# Nanobody substitutions against a DUF2442 domain-containing protein

The target is a bacterial DUF2442 domain-containing protein: MREQAAAETDLAIGLTPCPPPVVAVCAVRPGVLEVRFADGLSGEVEIQPSHLTGVFASLKDAAVFAQVRVEDGAVTWPNGVDLAPDAMYEALAREGRWVLA

The starting nanobody, numbered sequentially along its chain: QVQLVETGGGLVQPGGSLRLSCTASGFTDDFSFMNWVRQAPGKGLEWLSLISLLGSYISYADSVKGRFTISRDNAKNTLYLQMNSLQPDDTAVYFCARSNTGDEDNILEYLEHWGQGTQVTVSS

Here is the predicted structure of the unmutated complex.
Amino acid sequence: MREQAAAETDLAIGLTPCPPPVVAVCAVRPGVLEVRFADGLSGEVEIQPSHLTGVFASLKDAAVFAQVRVEDGAVTWPNGVDLAPDAMYEALAREGRWVLA
Amino acid sequence: QVQLVETGGGLVQPGGSLRLSCTASGFTDDFSFMNWVRQAPGKGLEWLSLISLLGSYISYADSVKGRFTISRDNAKNTLYLQMNSLQPDDTAVYFCARSNTGDEDNILEYLEHWGQGTQVTVSS
């Protein structure tokens, strides 16, 4: 079996099999975060209204969204919602931002 | 062990300018919002400005808007305050501090890792 997409993604990023942890996050606008990884990679993460369903639905509330923090190297909210740090790192490294639609 | 150190204060004549710096040492990984605050002689703390991690959100108190400019250089772990058109009422000890929030309501209660302050004196 070929893991062509995963292997090519690892090779395209190529520099680290395990990305550095997230070390800082700011909630700066509705649905928008600024993030920084331990190696200095940083950028914006935008969670579009279309993504605010299911487990993410509570983030429509600005007070809930603003409670974002870093826990165990990942962007996390107190209600247990988190964002995958490897997908975030890949998007920031390739595009300078991560949009969840 | 984050330690913030303010520098750049001094004596300046009215109408003059100063640039303050705030440099972080120790663990700087969790530098979210950075803030400037001042305390004039015999007065309470006055929040002045904040800037978000990447600088896409900046806010100023009305008392300094248009005269002061906040900026940061994350590569140097340094926060700046450019102060122009200084007047005697700007005489104060100036502090930098970190917060986890950009919400200006009760912002002073959320400030952490305060520096020791730098004196700015505006006098003829």

All structures and binding effects here are model predictions, and experiments might show something different.

## CDR1 and CDR2 on the target's strands

What does T28F + G55R + Y57E do to the starting nanobody? The binder's Thr28 makes a backbone hydrogen bond to target Arg36, its Gly55 grazes target Glu34, and its Tyr57 rests against target Val28.

Prediction: This mutant is expected to be a stronger binder, and it becomes the baseline. Glu57 keeps the Val28 contact and adds a salt bridge to target Arg29. Phe28 has no lasting contact, and Arg55 only brushes Glu34. Elsewhere, the binder gains a hydrogen bond from Ser32 to the backbone of target Val25, packing of Phe33 against target Ala27, and a backbone hydrogen bond from Asn74 to target Arg36. The new charge pair plausibly helps, but its effect cannot be separated from the other changes.

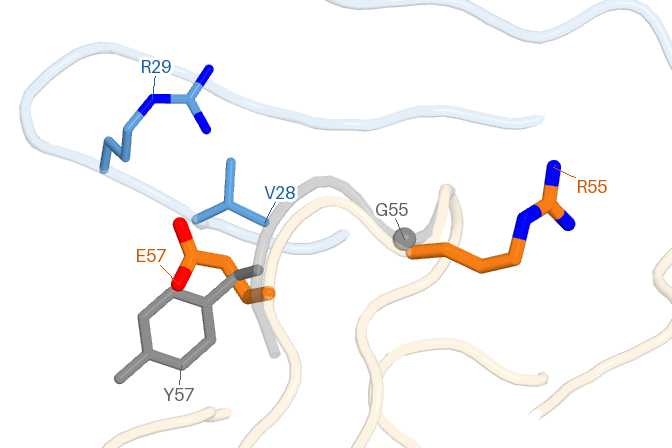
Y57E and G55R near target Val28 and Arg29, with old side chains in gray, new ones in orange and target residues in blue. Dashes in these pictures mark polar contacts in a single prediction; the discussion ignores those that don't recur across predictions.

How does S32G + L53Y + E57H compare? Binder Ser32 bonds to the backbone of target Val25, and binder Glu57 meets target Val28 and Arg29. Binder Leu53 lies against target Ala24, Cys26, Glu34 and Val35, with a backbone hydrogen bond to Glu34.

Prediction: Predicted binding is much weaker, and the nanobody cannot be placed reliably. A flat tyrosine ring may fit poorly where leucine sat, and a mostly neutral histidine would give up the salt bridge.

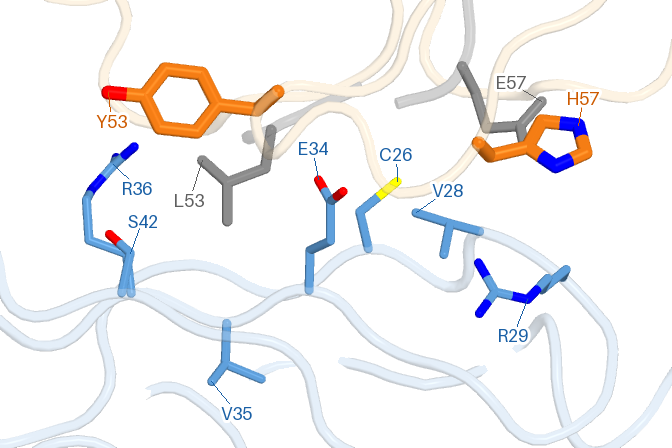
L53Y and E57H with target Cys26, Val28, Arg29, Glu34 and Val35.

What about F33I + S52R + E57M? Binder Phe33 covers target Cys26 and Ala27, binder Ser52 hydrogen-bonds to target Glu34, and binder Glu57 pairs with target Arg29.

Prediction: The combination is strongly disfavored by the calculation, and no dependable complex emerges. Arginine complements glutamate in charge, but it may be too long to replace a serine that already reaches its partner. The aromatic ring at 33 and the negative charge at 57 also disappear.

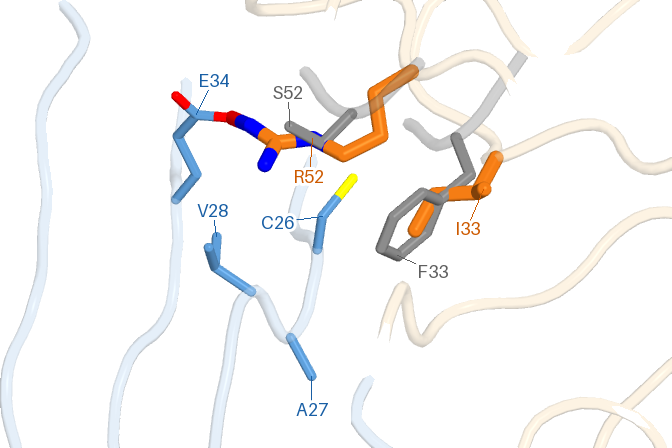
S52R and F33I beside target Cys26, Ala27, Val28 and Glu34.

What happens with three aromatics, D30F + S32W + S56Y? Binder Asp30 skims target Val23, Ala24 and Val25. The binder's Ser32 and Ser56 hydrogen-bond to the target's Val25 backbone and Glu34, respectively.

Prediction: Predicted binding is greatly reduced, with no trustworthy binding position. Serine makes its hydrogen bonds close to the main chain, so large rings in its place could hold the two surfaces apart.

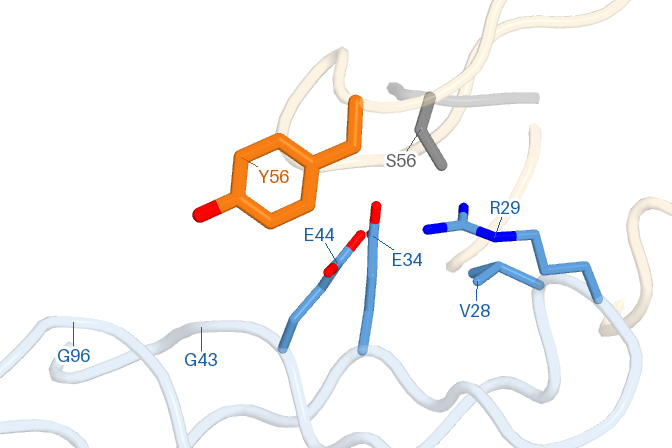
S56Y near target Val28, Arg29, Glu34, Gly43 and Glu44.

How does D30N + S32L + N100T fare? The binder's Asp30 and Ser32 sit by target Val25, where the serine bonds to the backbone. In CDR3, Asn100 lightly touches target Ala66 and Val68.

Prediction: The mutant is expected to be a far weaker binder, and its placement is uncertain. Leucine's side chain cannot replace serine's hydrogen bond, which may matter, although either milder substitution could also contribute.

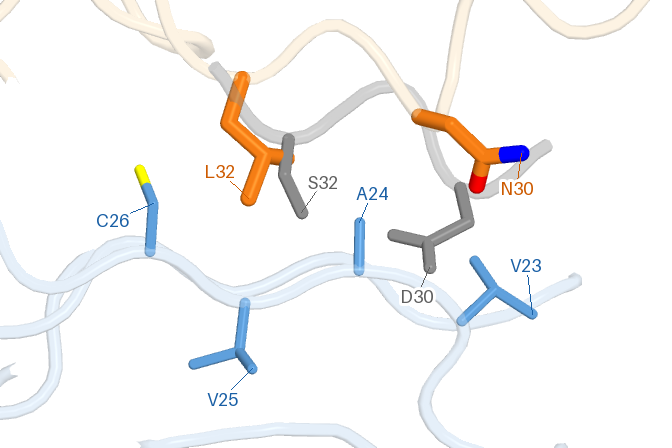
S32L and D30N along target Val23, Ala24, Val25 and Cys26.

What follows from S52L + S56H + E57Y, all in CDR2? Both serines hydrogen-bond to target Glu34, while Glu57 contacts target Val28 and Arg29.

Prediction: This set is computed to be highly unfavorable and yields no reliable complex. The starting design accommodates Tyr57, so suspicion falls especially on removing both hydroxyls around the target's carboxylate, with the lost salt bridge a possible added cost.

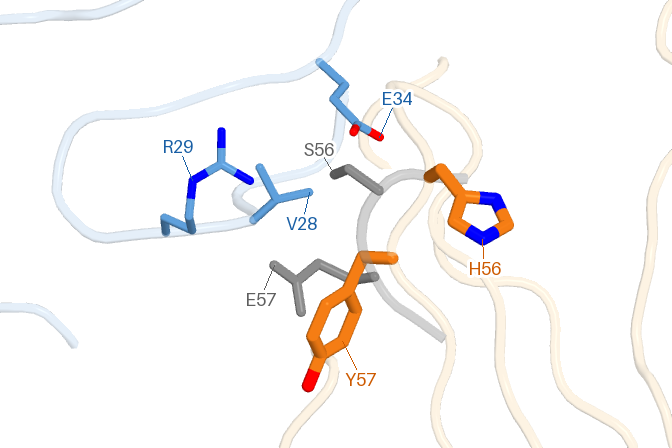
E57Y and S56H, laid onto the baseline's pose, with target Val28, Arg29 and Glu34.

## Around target Val23 to Cys26

Where does D29M + F33Y + E57M lead? Binder Asp29 leans on target Val23, binder Phe33 on target Cys26 and Ala27, and binder Glu57 on target Val28 while pairing with Arg29.

Prediction: Predicted binding is far weaker, and the contacts cannot be assigned with confidence. Tyrosine may bring a hydroxyl onto a largely nonpolar patch, and methionine has roughly glutamate's reach without its charge.

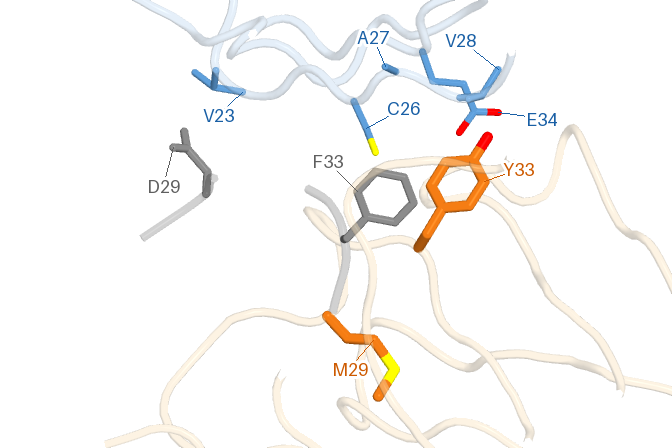
F33Y and D29M near target Val23, Cys26, Ala27 and Val28.

And D29I + D30W + S32D, all in CDR1? Asp29 contacts target Val23, Asp30 brushes target Val23 to Val25, and Ser32 bonds to the Val25 backbone.

Prediction: The calculation heavily disfavors this mutant and finds no convincing way to seat it. A charged aspartate cannot donate a hydrogen bond as serine can, and tryptophan may crowd the target's strand.

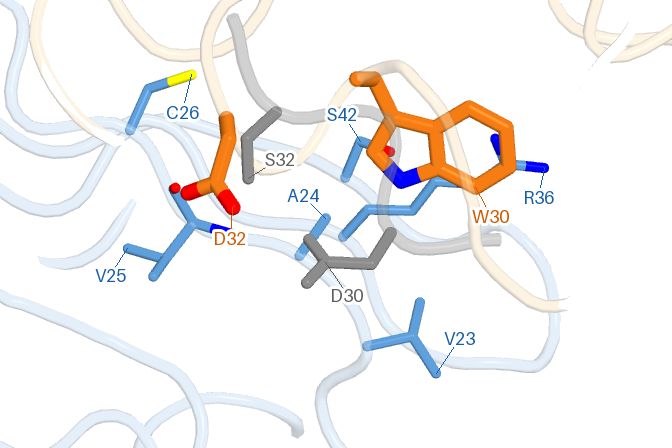
D30W and S32D, superimposed on the baseline's pose, with target Val23 to Cys26, Arg36 and Ser42.

What should we expect from D29S + L53Y + E57H? Binder Asp29 touches target Val23, binder Leu53 nestles among target Ala24, Cys26, Glu34 and Val35, and binder Glu57 bridges to target Arg29.

Prediction: Predicted binding is sharply reduced, without a well-defined complex. L53Y + E57H has now fared badly alongside two different CDR1 substitutions, which points toward that pair without separating its members.

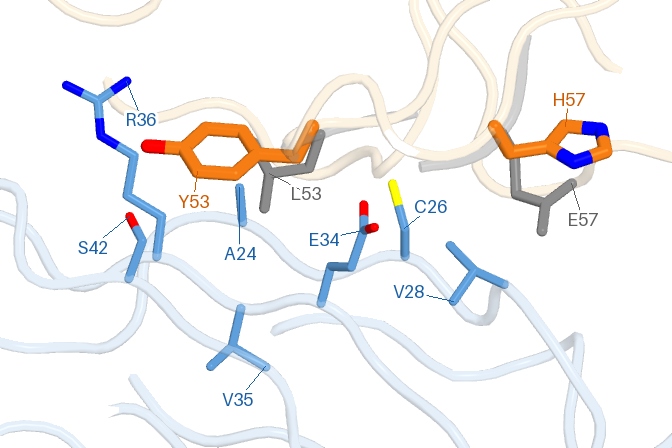
L53Y and E57H, laid onto the baseline's pose, among target Ala24, Cys26, Val28, Glu34 and Val35.

What does D29S + S32G + E104L do? Binder Asp29 lies against target Val23, binder Ser32 bonds to the backbone of target Val25, and Glu104 in CDR3 has no persistent target contact.

Prediction: Predicted binding is improved, and all three substitutions join the baseline. Ser29 only grazes target Val23 and Ala24, Gly32 skims target Ala24 to Cys26, and Leu104 finds no steady partner. The gains appear at other positions: binder Asp30 now packs against target Ala24, and both it and binder Arg98 hydrogen-bond to the Val25 backbone. Meanwhile, the binder's Phe33 and Leu53 give up packing on target Ala27 and Cys26, respectively. Smaller CDR1 residues may let their neighbors settle against the strand, though an indirect effect of Leu104 remains possible.

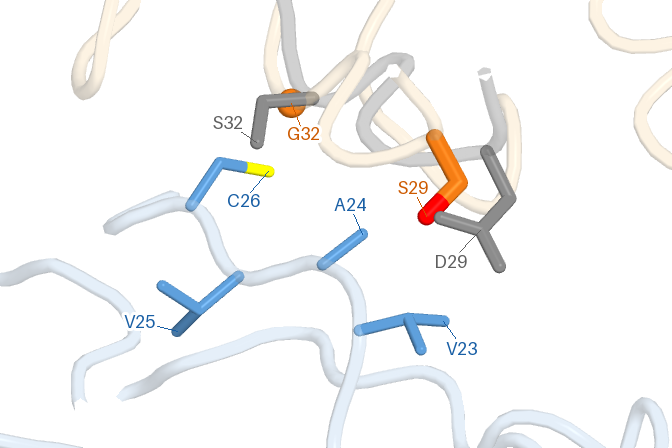
S32G and D29S beside target Val23, Ala24, Val25 and Cys26.

How does this baseline respond to S29Y + D30M + L53Y? Binder Ser29 brushes target Val23 and Ala24, and binder Asp30 holds target Ala24 and the Val25 backbone. Binder Leu53 packs against target Ala24, Glu34 and Val35.

Prediction: A much weaker binder is expected, and the nanobody shifts on the target. Tyr29 packs against target Arg36, while Tyr53 hydrogen-bonds to that arginine and keeps the backbone bond to Glu34. Binder Phe31 moves onto target Ala24 to Cys26, but Met30 has no stable contact. Also lost are binder Leu54's packing on target Ser42 and the bonds from binder Asn74 and Arg98 to target Arg36 and Val25, respectively. The new aromatic contacts apparently do not repay these losses.

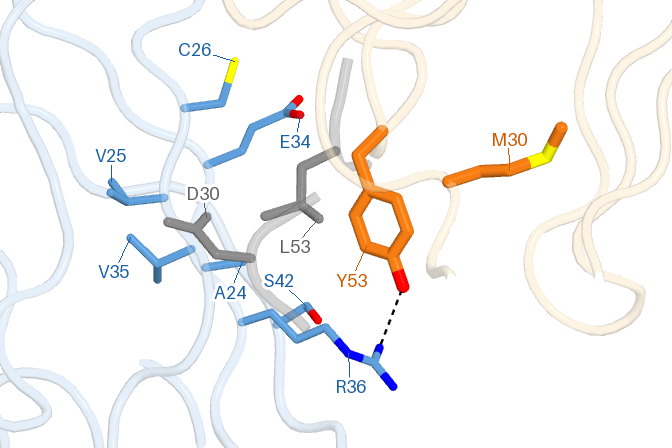
L53Y and D30M with target Ala24 to Cys26 and Glu34 to Arg36.

## CDR3 and its neighboring loops

What is the effect of L53W + L54R + R98V? Both binder leucines make backbone hydrogen bonds to target Glu34. Leu53 also packs against target Ala24, Glu34 and Val35, and Leu54 against target Glu34, Ser42 and Gly43. Binder Arg98 bonds to the backbone of target Val25.

Prediction: The change is computed to be very unfavorable, leaving no credible binding position. Larger side chains may dislodge the CDR2 backbone from Glu34, and valine cannot reproduce arginine's hydrogen bond.

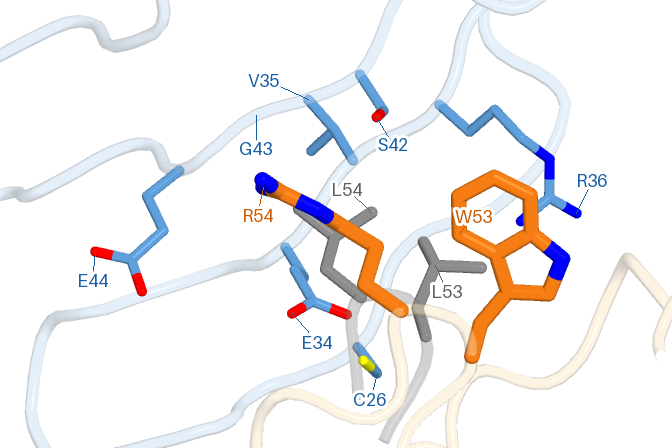
L53W and L54R near target Cys26, Glu34 to Arg36 and Ser42 to Glu44.

What about L53I + R98Y + N100L? Binder Leu53 sits on target Ala24, Glu34 and Val35, and binder Arg98 reaches the target's Val25 backbone. In this baseline, binder Asn100 shares a main-chain hydrogen bond with target Ala27 and also bonds to the backbones of target Ala66 and Val68.

Prediction: Predicted binding is much reduced, and the complex is poorly defined. Leucine resembles asparagine in size but lacks its hydrogen-bonding amide, a likely cost. Tyrosine may miss arginine's bond, and isoleucine's branch near the backbone may alter the fit at 53.

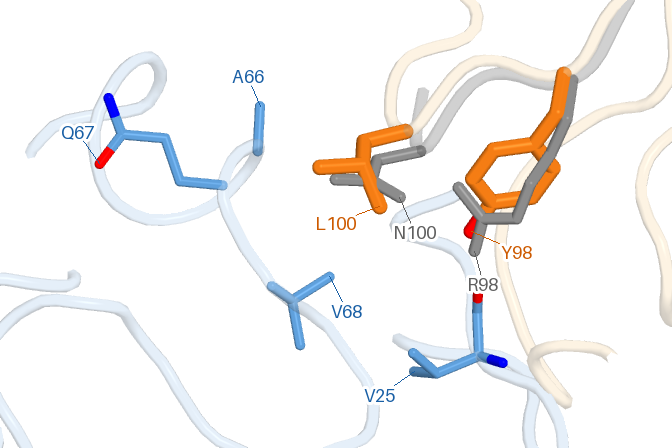
N100L and R98Y, overlaid on the baseline's pose, with target Val25, Ala66, Gln67 and Val68.

How does S29L + L53Y + E57H behave here? Binder Ser29 skims target Val23 and Ala24, binder Leu53 meets target Ala24, Glu34 and Val35, and binder Glu57 engages target Val28 and Arg29.

Prediction: It is strongly disfavored by the calculation, with no reliable placement. The recurring L53Y + E57H pair is again the likely burden, since it both reshapes a packing residue and removes a charge partner.

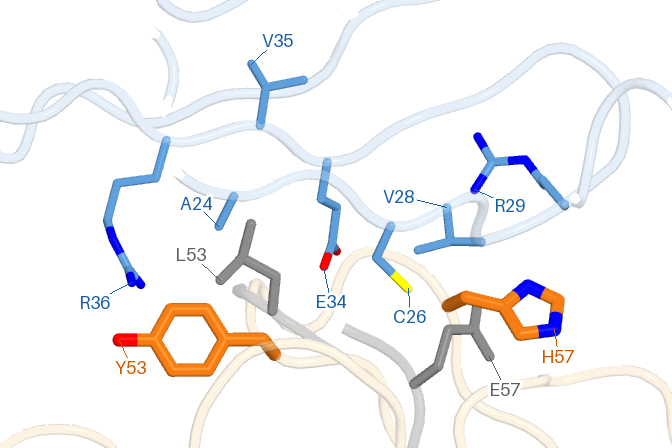
L53Y and E57H beside target Ala24, Cys26, Val28, Arg29 and Glu34.

What comes of G32W + F33I + S56Y? Binder Gly32 lightly touches target Ala24 to Cys26, binder Phe33 now rests on target Cys26 and Val28, and binder Ser56 hydrogen-bonds to target Glu34.

Prediction: This mutant is expected to be a far weaker binder, and no clear binding arrangement is found. Tryptophan probably needs more room than glycine leaves, isoleucine may cover less of the nonpolar patch, and tyrosine carries its hydroxyl much farther out than serine.

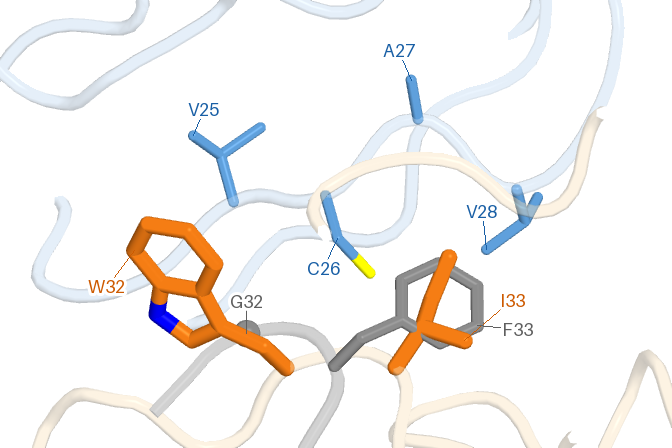
F33I and G32W against target Val25, Cys26, Ala27 and Val28.

What does D30N + L104G + L111A change? Binder Asp30 packs against target Ala24 and bonds to the Val25 backbone. Neither CDR3 leucine has a steady target contact.

Prediction: Predicted binding is much weaker. Asn30 only brushes target Val23 to Val25 and Val70, while Gly104 and Ala111 make no lasting contact. Binder Leu53 regains target Cys26, but binder Arg98 loses its bond to target Val25, and binder Asn100 loses those to target Ala27 and Val68. Aspartate's charge may help position Arg98, or the leucines may support CDR3's shape. This mutant cannot distinguish the two explanations.

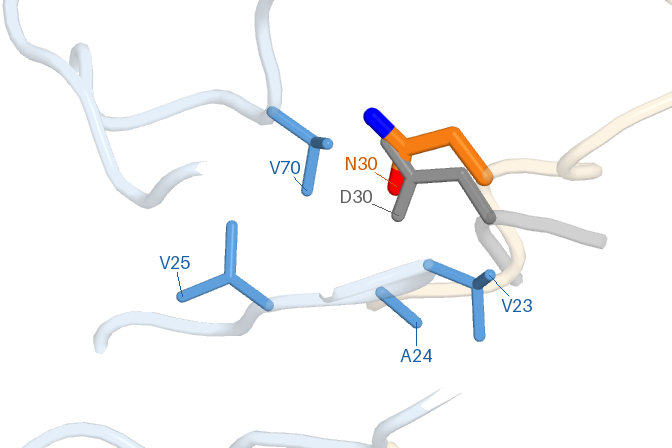
D30N near target Val23, Ala24, Val25 and Val70.

## The interface as a whole

The best design by predicted binding carries T28F + D29S + S32G + G55R + Y57E + E104L: QVQLVETGGGLVQPGGSLRLSCTASGFFSDFGFMNWVRQAPGKGLEWLSLISLLRSEISYADSVKGRFTISRDNAKNTLYLQMNSLQPDDTAVYFCARSNTGDLDNILEYLEHWGQGTQVTVSS

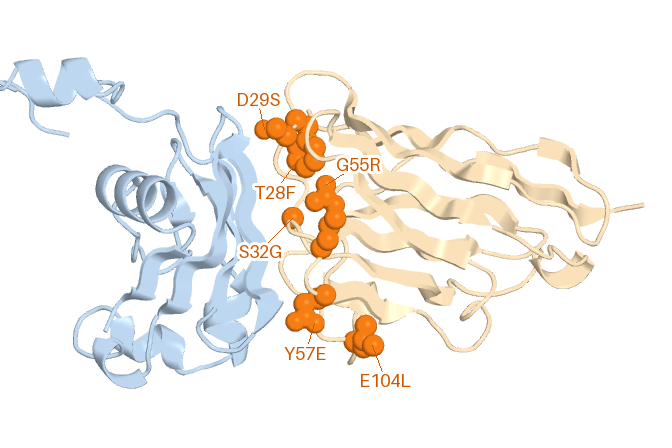
The whole final complex, with the target in pale blue, the binder in pale orange and side chains that differ from the start as orange spheres.

What does this target want from a binder? Every mutant combines substitutions, so preferences at single positions are inferences.

In CDR2, the predictions favor surrounding target Glu34 with hydrogen bonds from the small hydroxyls of Ser52 and Ser56 and the backbones of Leu53 and Leu54, whose side chains supply the packing. They also favor glutamate at binder position 57, opposite target Arg29. Nearby, the framework's Asn74 and Asn77 hydrogen-bond to target Arg36.

In CDR1, they favor small residues at 29 and 32, with Phe33 covering target Cys26 and Val28. The target's backbone calls for polar partners: binder Asp30 and Arg98 for target Val25, and binder Asn100 for target Ala27, Ala66 and Val68, with binder Thr101 packed against Ala66.

The predictions disfavor combinations that put bulk at binder positions 32, 52 or 56, reshape Leu53 or Phe33, remove the charge at 30 or 57, or replace Arg98 or Asn100. Even CDR3 leucines with no steady target contact deserve caution, because they may support the residues that reach the target's backbone.